Engineer: The target is the SKP1-like protein from Musa: MSTKIVKLRSSDGILFEVDEGVARQYSQSIGNLIEDDCATGVIPIFNVTCRILRMLLEYMENHANATNNGVFGGPGPVLAHRLKKRDAEFINVDNDTLFDLLEAADYFNVSSILELIVKTIAGKMNDNDEEIKRNKVPESRAKD

The starting nanobody, numbered sequentially, is: EVQLVESGGGLVQAGGSLRLSCVASGITGFSSRTAWYRQPPGNERDWVATIHSNFLFYADSVKGRFTVSRDNAKNTLYLQMNSLEPEDTATYYCWDKGHRIWGQGTLVTVSS

Co-folded model of the target and the binder:
Amino acid sequence: MSTKIVKLRSSDGILFEVDEGVARQYSQSIGNLIEDDCATGVIPIFNVTCRILRMLLEYMENHANATNNGVFGGPGPVLAHRLKKRDAEFINVDNDTLFDLLEAADYFNVSSILELIVKTIAGKMNDNDEEIKRNKVPESRAKD
Amino acid sequence: EVQLVESGGGLVQAGGSLRLSCVASGITGFSSRTAWYRQPPGNERDWVATIHSNFLFYADSVKGRFTVSRDNAKNTLYLQMNSLEPEDTATYYCWDKGHRIWGQGTLVTVSS
């Protein structure tokens, strides 16, 4: 019995292996499955593509590595800066990808990234909403 | 086919409240991403609030005063507007991303 690896299958059929400790630390949903002895086989994920699942698992691994290497009070200044930079790159994606990441993070209950994603979406919606651009009402100004 | 019909707009005094409704008519319900937008007189359409699945997002100008919700049994999207200000005067539109449709709008006028 391998209690150190959790196996996931994305909605498009790709298998992933993640360290049990990392998964438990960052995903409450996977942690609950492990506690309920429901994570011994491949866990099918019906609503998350391999692209999105890979991104989320990389986030978990990056944060786990930074935390483990900076045991006293979390990561040191250099590791904290690198992690902050990787988080900025992680959310630097189009709106549809960002909403897909949001759904995946919610499904896995990865609370540490949920707040970042929610704030990023809200910021983008306030600044440059694509639906506003498509549905301008220029007729009273532009065409008349 | 799905059509969106807004209602509940009207004239209200500053500080007052209104609840807008958006009913999706047809056999399919709302998609996972629905929103409220508004168009002030003589201005461009502005984002107000979004529901994506169980997540709620609000424009800074309305956060704390407006609440968006959805009743799936009634196929209705709501916008509760409290502490209304004259700047909230606009035609309010319902939007469904998945169906790519807008409602016809409902006018809200906030008097001082």

Analyst: All structures and binding effects here are computed rather than measured.

Engineer: Does the Ser53Arg variant bind less well than the starting design?

Analyst: No, it is predicted to bind about as well, so the start remains the baseline. In the binder's CDR2, Ser53 hydrogen-bonds to target Glu103. Arginine lies against that glutamate and forms a salt bridge, but binder Phe55 loses contact with target Val118, which may cancel any benefit.

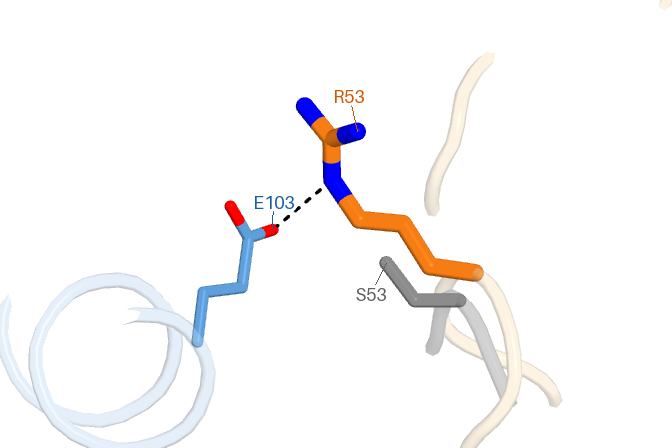
Ser53Arg is shown with target Glu103, the old side chain in gray, the new in orange and the target in blue. These views use one predicted model apiece and draw its polar contacts as dashes; the discussion ignores those that don't recur across predictions.

Engineer: Should Asn54Arg/Lys97Arg be considered a gain-of-binding variant?

Analyst: Yes, it gains predicted binding and becomes the baseline. Asn54 in CDR2 has no stable partner, whereas Arg54 forms a salt bridge with target Asp106. In CDR3, the salt bridge from position 97 moves from target Glu131 to Asp96. Arginine's long reach plausibly suits these acidic helices, though neither change can be credited alone.

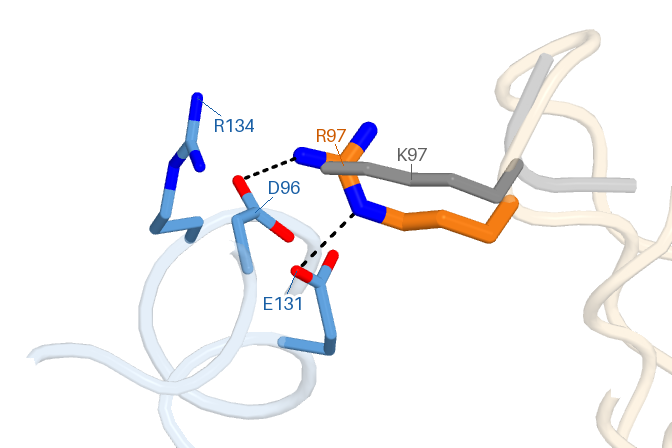
Lys97Arg is shown with target Asp96, Glu131 and Arg134.

Engineer: Rate His52Phe as positive, negative or null for affinity.

Analyst: Positive, by prediction, and it joins the baseline. His52 in CDR2 rests against target Phe99 and Glu103, hydrogen-bonding to the latter. Phenylalanine gives up that bond, keeps both neighbors and also reaches target Leu102. Better hydrophobic packing seems to outweigh losing both the bond and a contact between binder Trp102 and target Pro138.

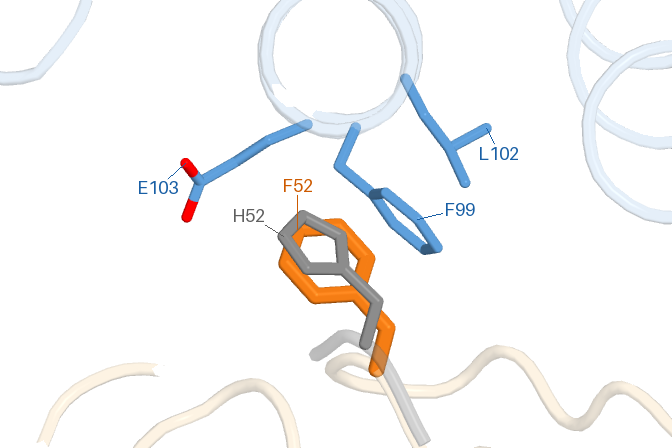
His52Phe is shown with target Phe99, Leu102 and Glu103.

Engineer: Does Phe55Trp/Ala59His bind less well than the baseline?

Analyst: No, modelled binding is similar, and the baseline stays. Tryptophan keeps Phe55's contacts with target Leu102 and Val118, but not Asp106. Further along CDR2, His59 settles against target Asn126, which alanine only grazes, while binder Phe57 loses target Leu102. These gains and losses may balance.

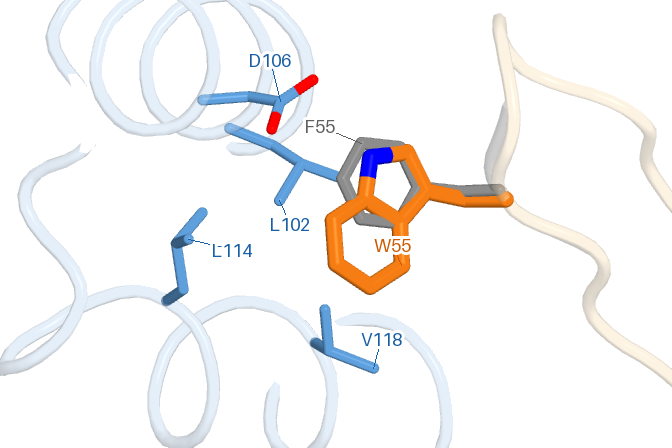
Phe55Trp is shown with target Leu102, Asp106, Leu114 and Val118.

Engineer: Should Phe55Ile count as a gain of binding?

Analyst: No, predicted binding falls sharply, so Phe55 stays. Its ring lies across target Leu102, Asp106 and Val118, and with isoleucine the binder cannot be placed reliably. Hydrophobicity alone is apparently insufficient: a short, branched side chain probably cannot cover the surface that a ring does.

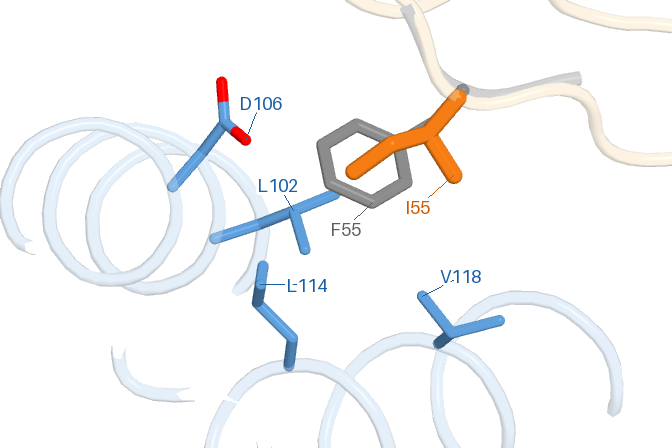
Phe55Ile is shown with target Leu102, Asp106, Leu114 and Val118.

Engineer: Is Arg33Ile/Arg54Tyr positive, negative or null for affinity?

Analyst: Negative, the prediction suggests, so both arginines stay. Arg33 in CDR1 forms salt bridges with target Asp96 and Glu131 and leans on Phe99. Isoleucine touches target Phe99 and Glu103 but has no charge, and Tyr54 only brushes target Asp106, Arg54's salt-bridge partner. The binder shifts, gaining contacts such as a hydrogen bond from its Ser32 to target Glu103, while its Tyr37, Phe52 and Phe57 each lose a packing partner. The new contacts seem not to repay the lost charge pairing.

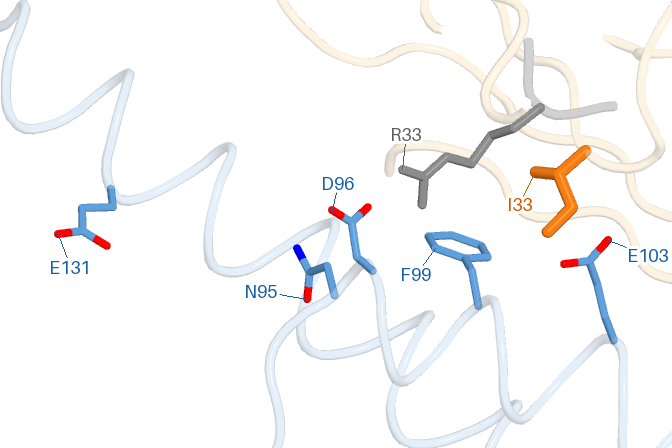
Arg33Ile is shown with target Asp96, Phe99, Glu103 and Glu131.

Engineer: Does Phe55Asp/Tyr58Leu bind less well than the baseline?

Analyst: Yes, far less well in the prediction, and it is dropped. No dependable binding arrangement emerges. Aspartate would replace a ring with a negative charge beside target Leu102, Val118 and the already negative Asp106. That is the likelier cause, since binder Tyr58 only skims target Asn126, but this design doesn't separate the changes.

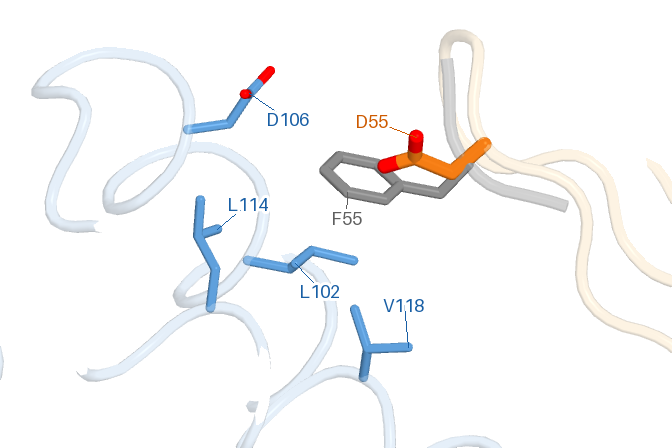
Phe55Asp is overlaid on the earlier design's pose, with target Leu102, Asp106, Leu114 and Val118.

Engineer: Should Ser53Asn/Arg100Asn be considered a gain-of-binding variant?

Analyst: Yes, it is expected to gain binding, and both changes enter the baseline. Ser53 by now has no lasting target contact, and the longer asparagine restores a hydrogen bond to target Glu103. Position 100 in CDR3 has no steady partner before or after. The hydrogen bond is a plausible explanation, though removing Arg100's charge could also matter.

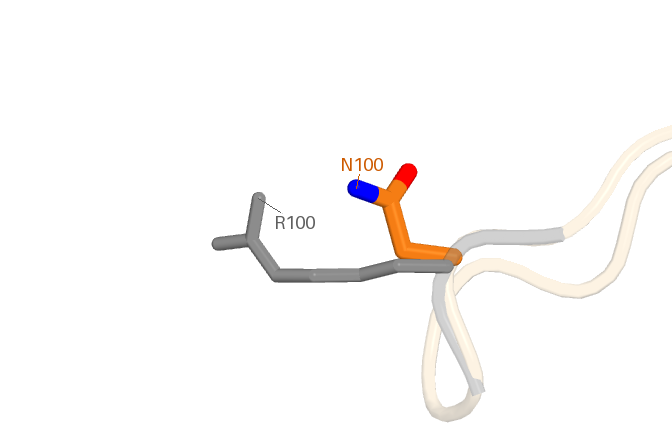
Arg100Asn is shown, with no target residue near enough to draw.

Engineer: Rate Phe57Arg/Arg97Gly as positive, negative or null.

Analyst: Strongly negative for predicted affinity, so the baseline holds. Phe57 in CDR2 sits among target Leu102, Val118, Ile121 and Ala122, a nonpolar patch ill suited to arginine. Glycine removes Arg97's salt bridge to target Asp96, along with possible repulsion from target Arg134. The variant has no trustworthy placement, and either change could be responsible.

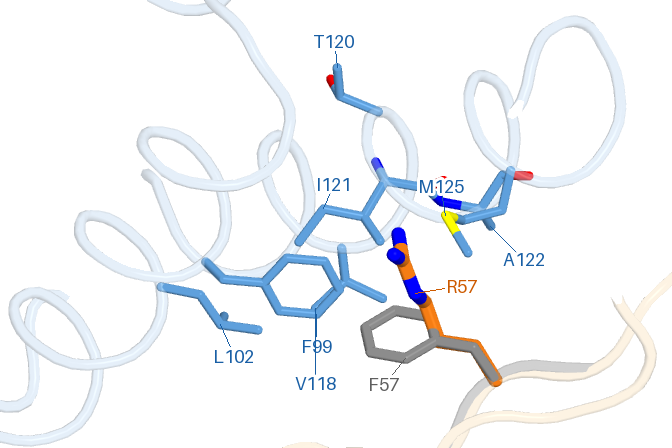
Phe57Arg is overlaid on the earlier design's pose, with target residues including Leu102, Val118, Ile121 and Ala122.

Engineer: Does Arg33Leu/Arg54Lys bind less well than the baseline?

Analyst: Yes, computed binding is much weaker, and neither change is kept. The binder sits differently. Leu33 retains target Phe99 but loses the salt bridges to Asp96 and Glu131. Lys54 is still positive yet hardly reaches target Asp106, so keeping that charge doesn't preserve the pairing in this design.

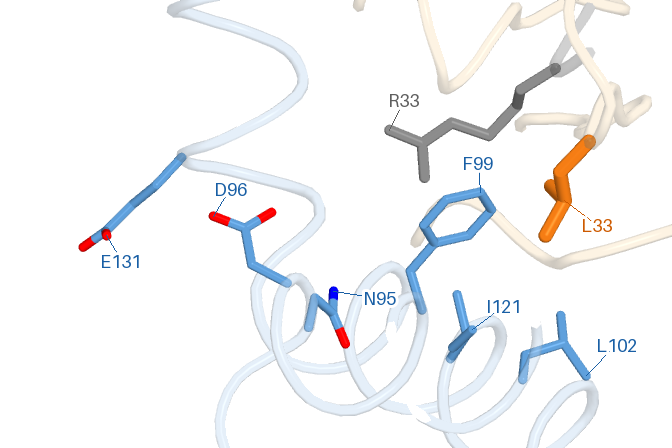
Arg33Leu is shown with target residues including Asp96, Phe99 and Glu131.

Engineer: Is Tyr58Trp a gain-of-binding variant?

Analyst: No, the predicted effect is neutral, and Tyr58 stays. Either ring at this CDR2 position only grazes target Asn126, so extra bulk seems to have little to meet. Elsewhere, binder Arg97 gains a salt bridge to target Glu131 and binder Trp102 touches target Pro138, without evident benefit.

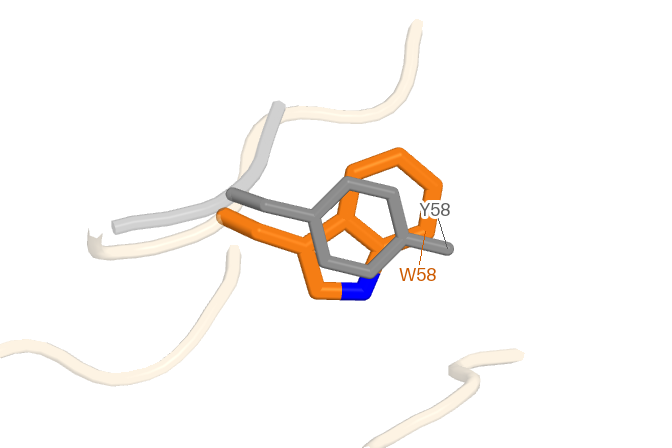
Tyr58Trp is shown, with no target residue near enough to draw.

Engineer: Rate Trp95His as positive, negative or null for affinity.

Analyst: Most likely null, as modelled, leaving the baseline unchanged. Trp95 in CDR3 rests on target Glu131, while the smaller histidine just brushes target Asn135. The large ring's packing appears dispensable.

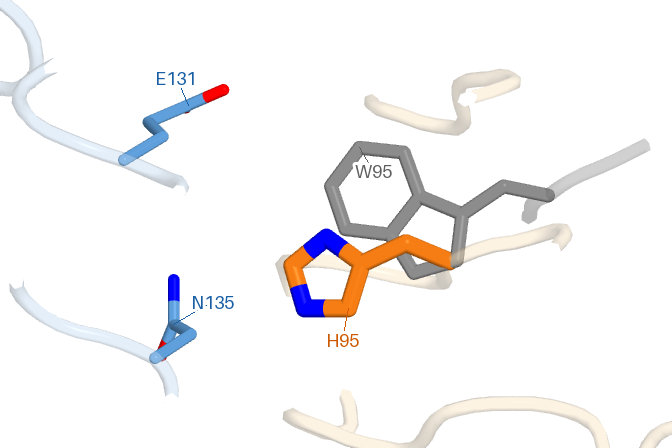
Trp95His is shown with target Glu131 and Asn135.

Engineer: Does Tyr58Ile/Trp95Asp bind less well than the baseline?

Analyst: No, about as well by prediction, and it isn't carried forward. Ile58 loses the faint touch on target Asn126. Asp95 trades packing against target Glu131 for a salt bridge with Arg134, which binder Arg97 also contacts as the nanobody shifts. Both changed positions seem tolerant of quite different chemistry.

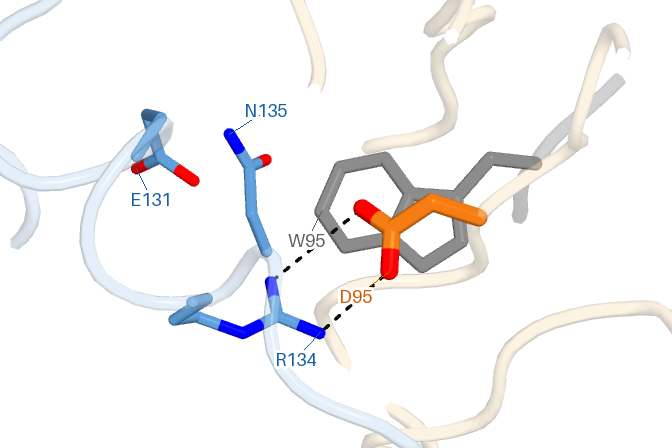
Trp95Asp is shown with target Glu131, Arg134 and Asn135.

Engineer: Should Phe55Leu/Phe57Gly count as a gain of binding?

Analyst: No, it suffers a large predicted loss, so both phenylalanines stay. Together they cover target Leu102, Asp106, Val118, Ile121 and Ala122. Leucine is smaller and glycine has no side chain, and no convincing complex results. Stripping the hydrophobic center is the probable reason, though each change's share is unknown.

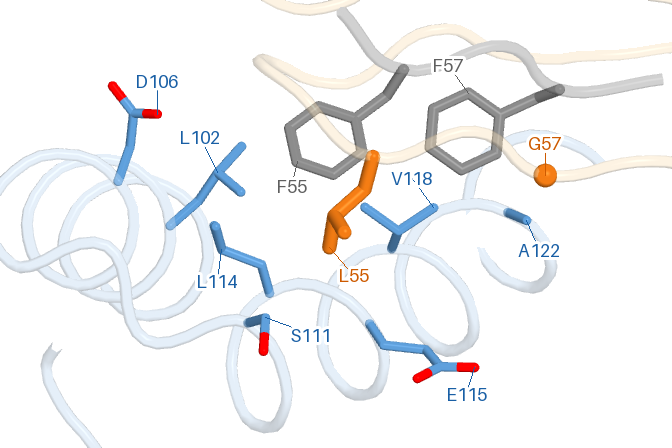
Phe55Leu/Phe57Gly is shown with target residues including Leu102, Asp106, Val118 and Ala122.

Engineer: Is Arg33Lys/Arg54Tyr positive, negative or null?

Analyst: Very negative for computed affinity, and the baseline stands. With no reliable placement, the new contacts are unknown. Tyrosine cannot replace Arg54's salt bridge to target Asp106, and lysine may be unable to span target Asp96 and Glu131 as Arg33's broad guanidinium group does. The contacts don't explain why this fares worse than Arg33Ile/Arg54Tyr does against its own baseline.

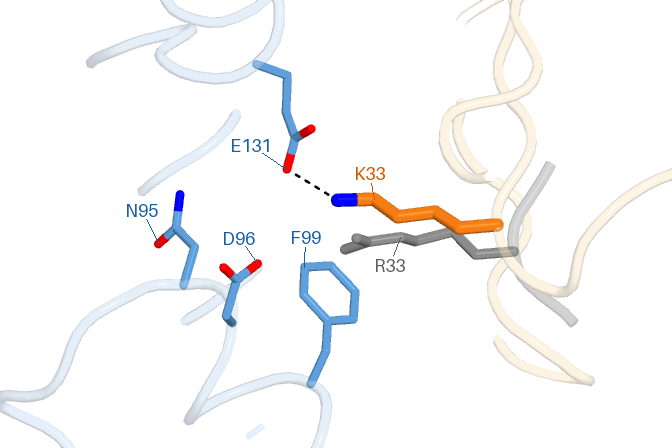
Arg33Lys is shown with target Asn95, Asp96, Phe99 and Glu131.

Engineer: Does Phe52Trp bind less well than the baseline?

Analyst: Yes, it is predicted to bind far less well, so Phe52 stays. Phenylalanine fits against target Phe99, Leu102 and Glu103, whereas tryptophan leaves the binder's position unresolved. Since histidine and phenylalanine are both accommodated, the double ring is probably too bulky.

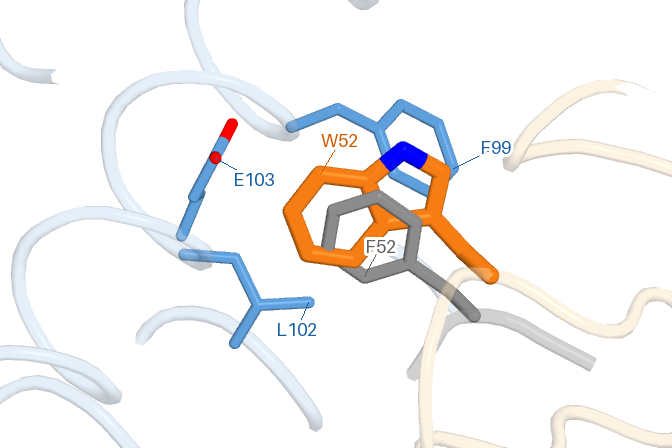
Phe52Trp is shown with target Phe99, Leu102 and Glu103.

Engineer: Which design is best overall?

Analyst: His52Phe/Ser53Asn/Asn54Arg/Lys97Arg/Arg100Asn is predicted to bind far better than the start, with moderate confidence in its interface. Its sequence is: EVQLVESGGGLVQAGGSLRLSCVASGITGFSSRTAWYRQPPGNERDWVATIFNRFLFYADSVKGRFTVSRDNAKNTLYLQMNSLEPEDTATYYCWDRGHNIWGQGTLVTVSS

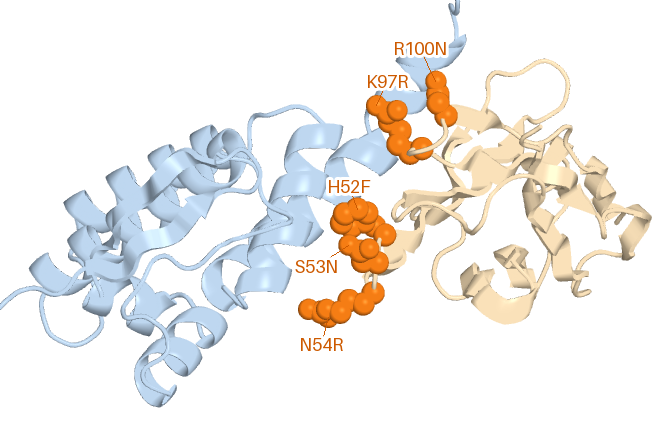
The final complex is shown with the target in pale blue, the binder in pale orange and the side chains that differ from the start as orange spheres.

Engineer: What does this target want from a binder?

Analyst: The predictions favor aromatic rings at binder positions 52, 55 and 57, covering the helical surface formed by target Phe99, Leu102, Val118, Ile121 and Ala122. Phenylalanine suits all three, and tryptophan appears tolerable at 55.

Around that center, they favor partners for the target's acidic residues: Arg33 for Asp96 and Glu131, Arg54 for Asp106, Arg97 for Asp96, and Asn53 for Glu103, although these preferences rest on paired changes. Binder Tyr37, Trp47 and Asp60 add contacts along target Met125 to Ile132, but their importance is untested. Binder positions 58 and 95 look permissive.

The predictions argue against tryptophan at 52, nonaromatic replacements at 55 and probably 57, and replacing Arg33 and Arg54 together, even when one becomes lysine.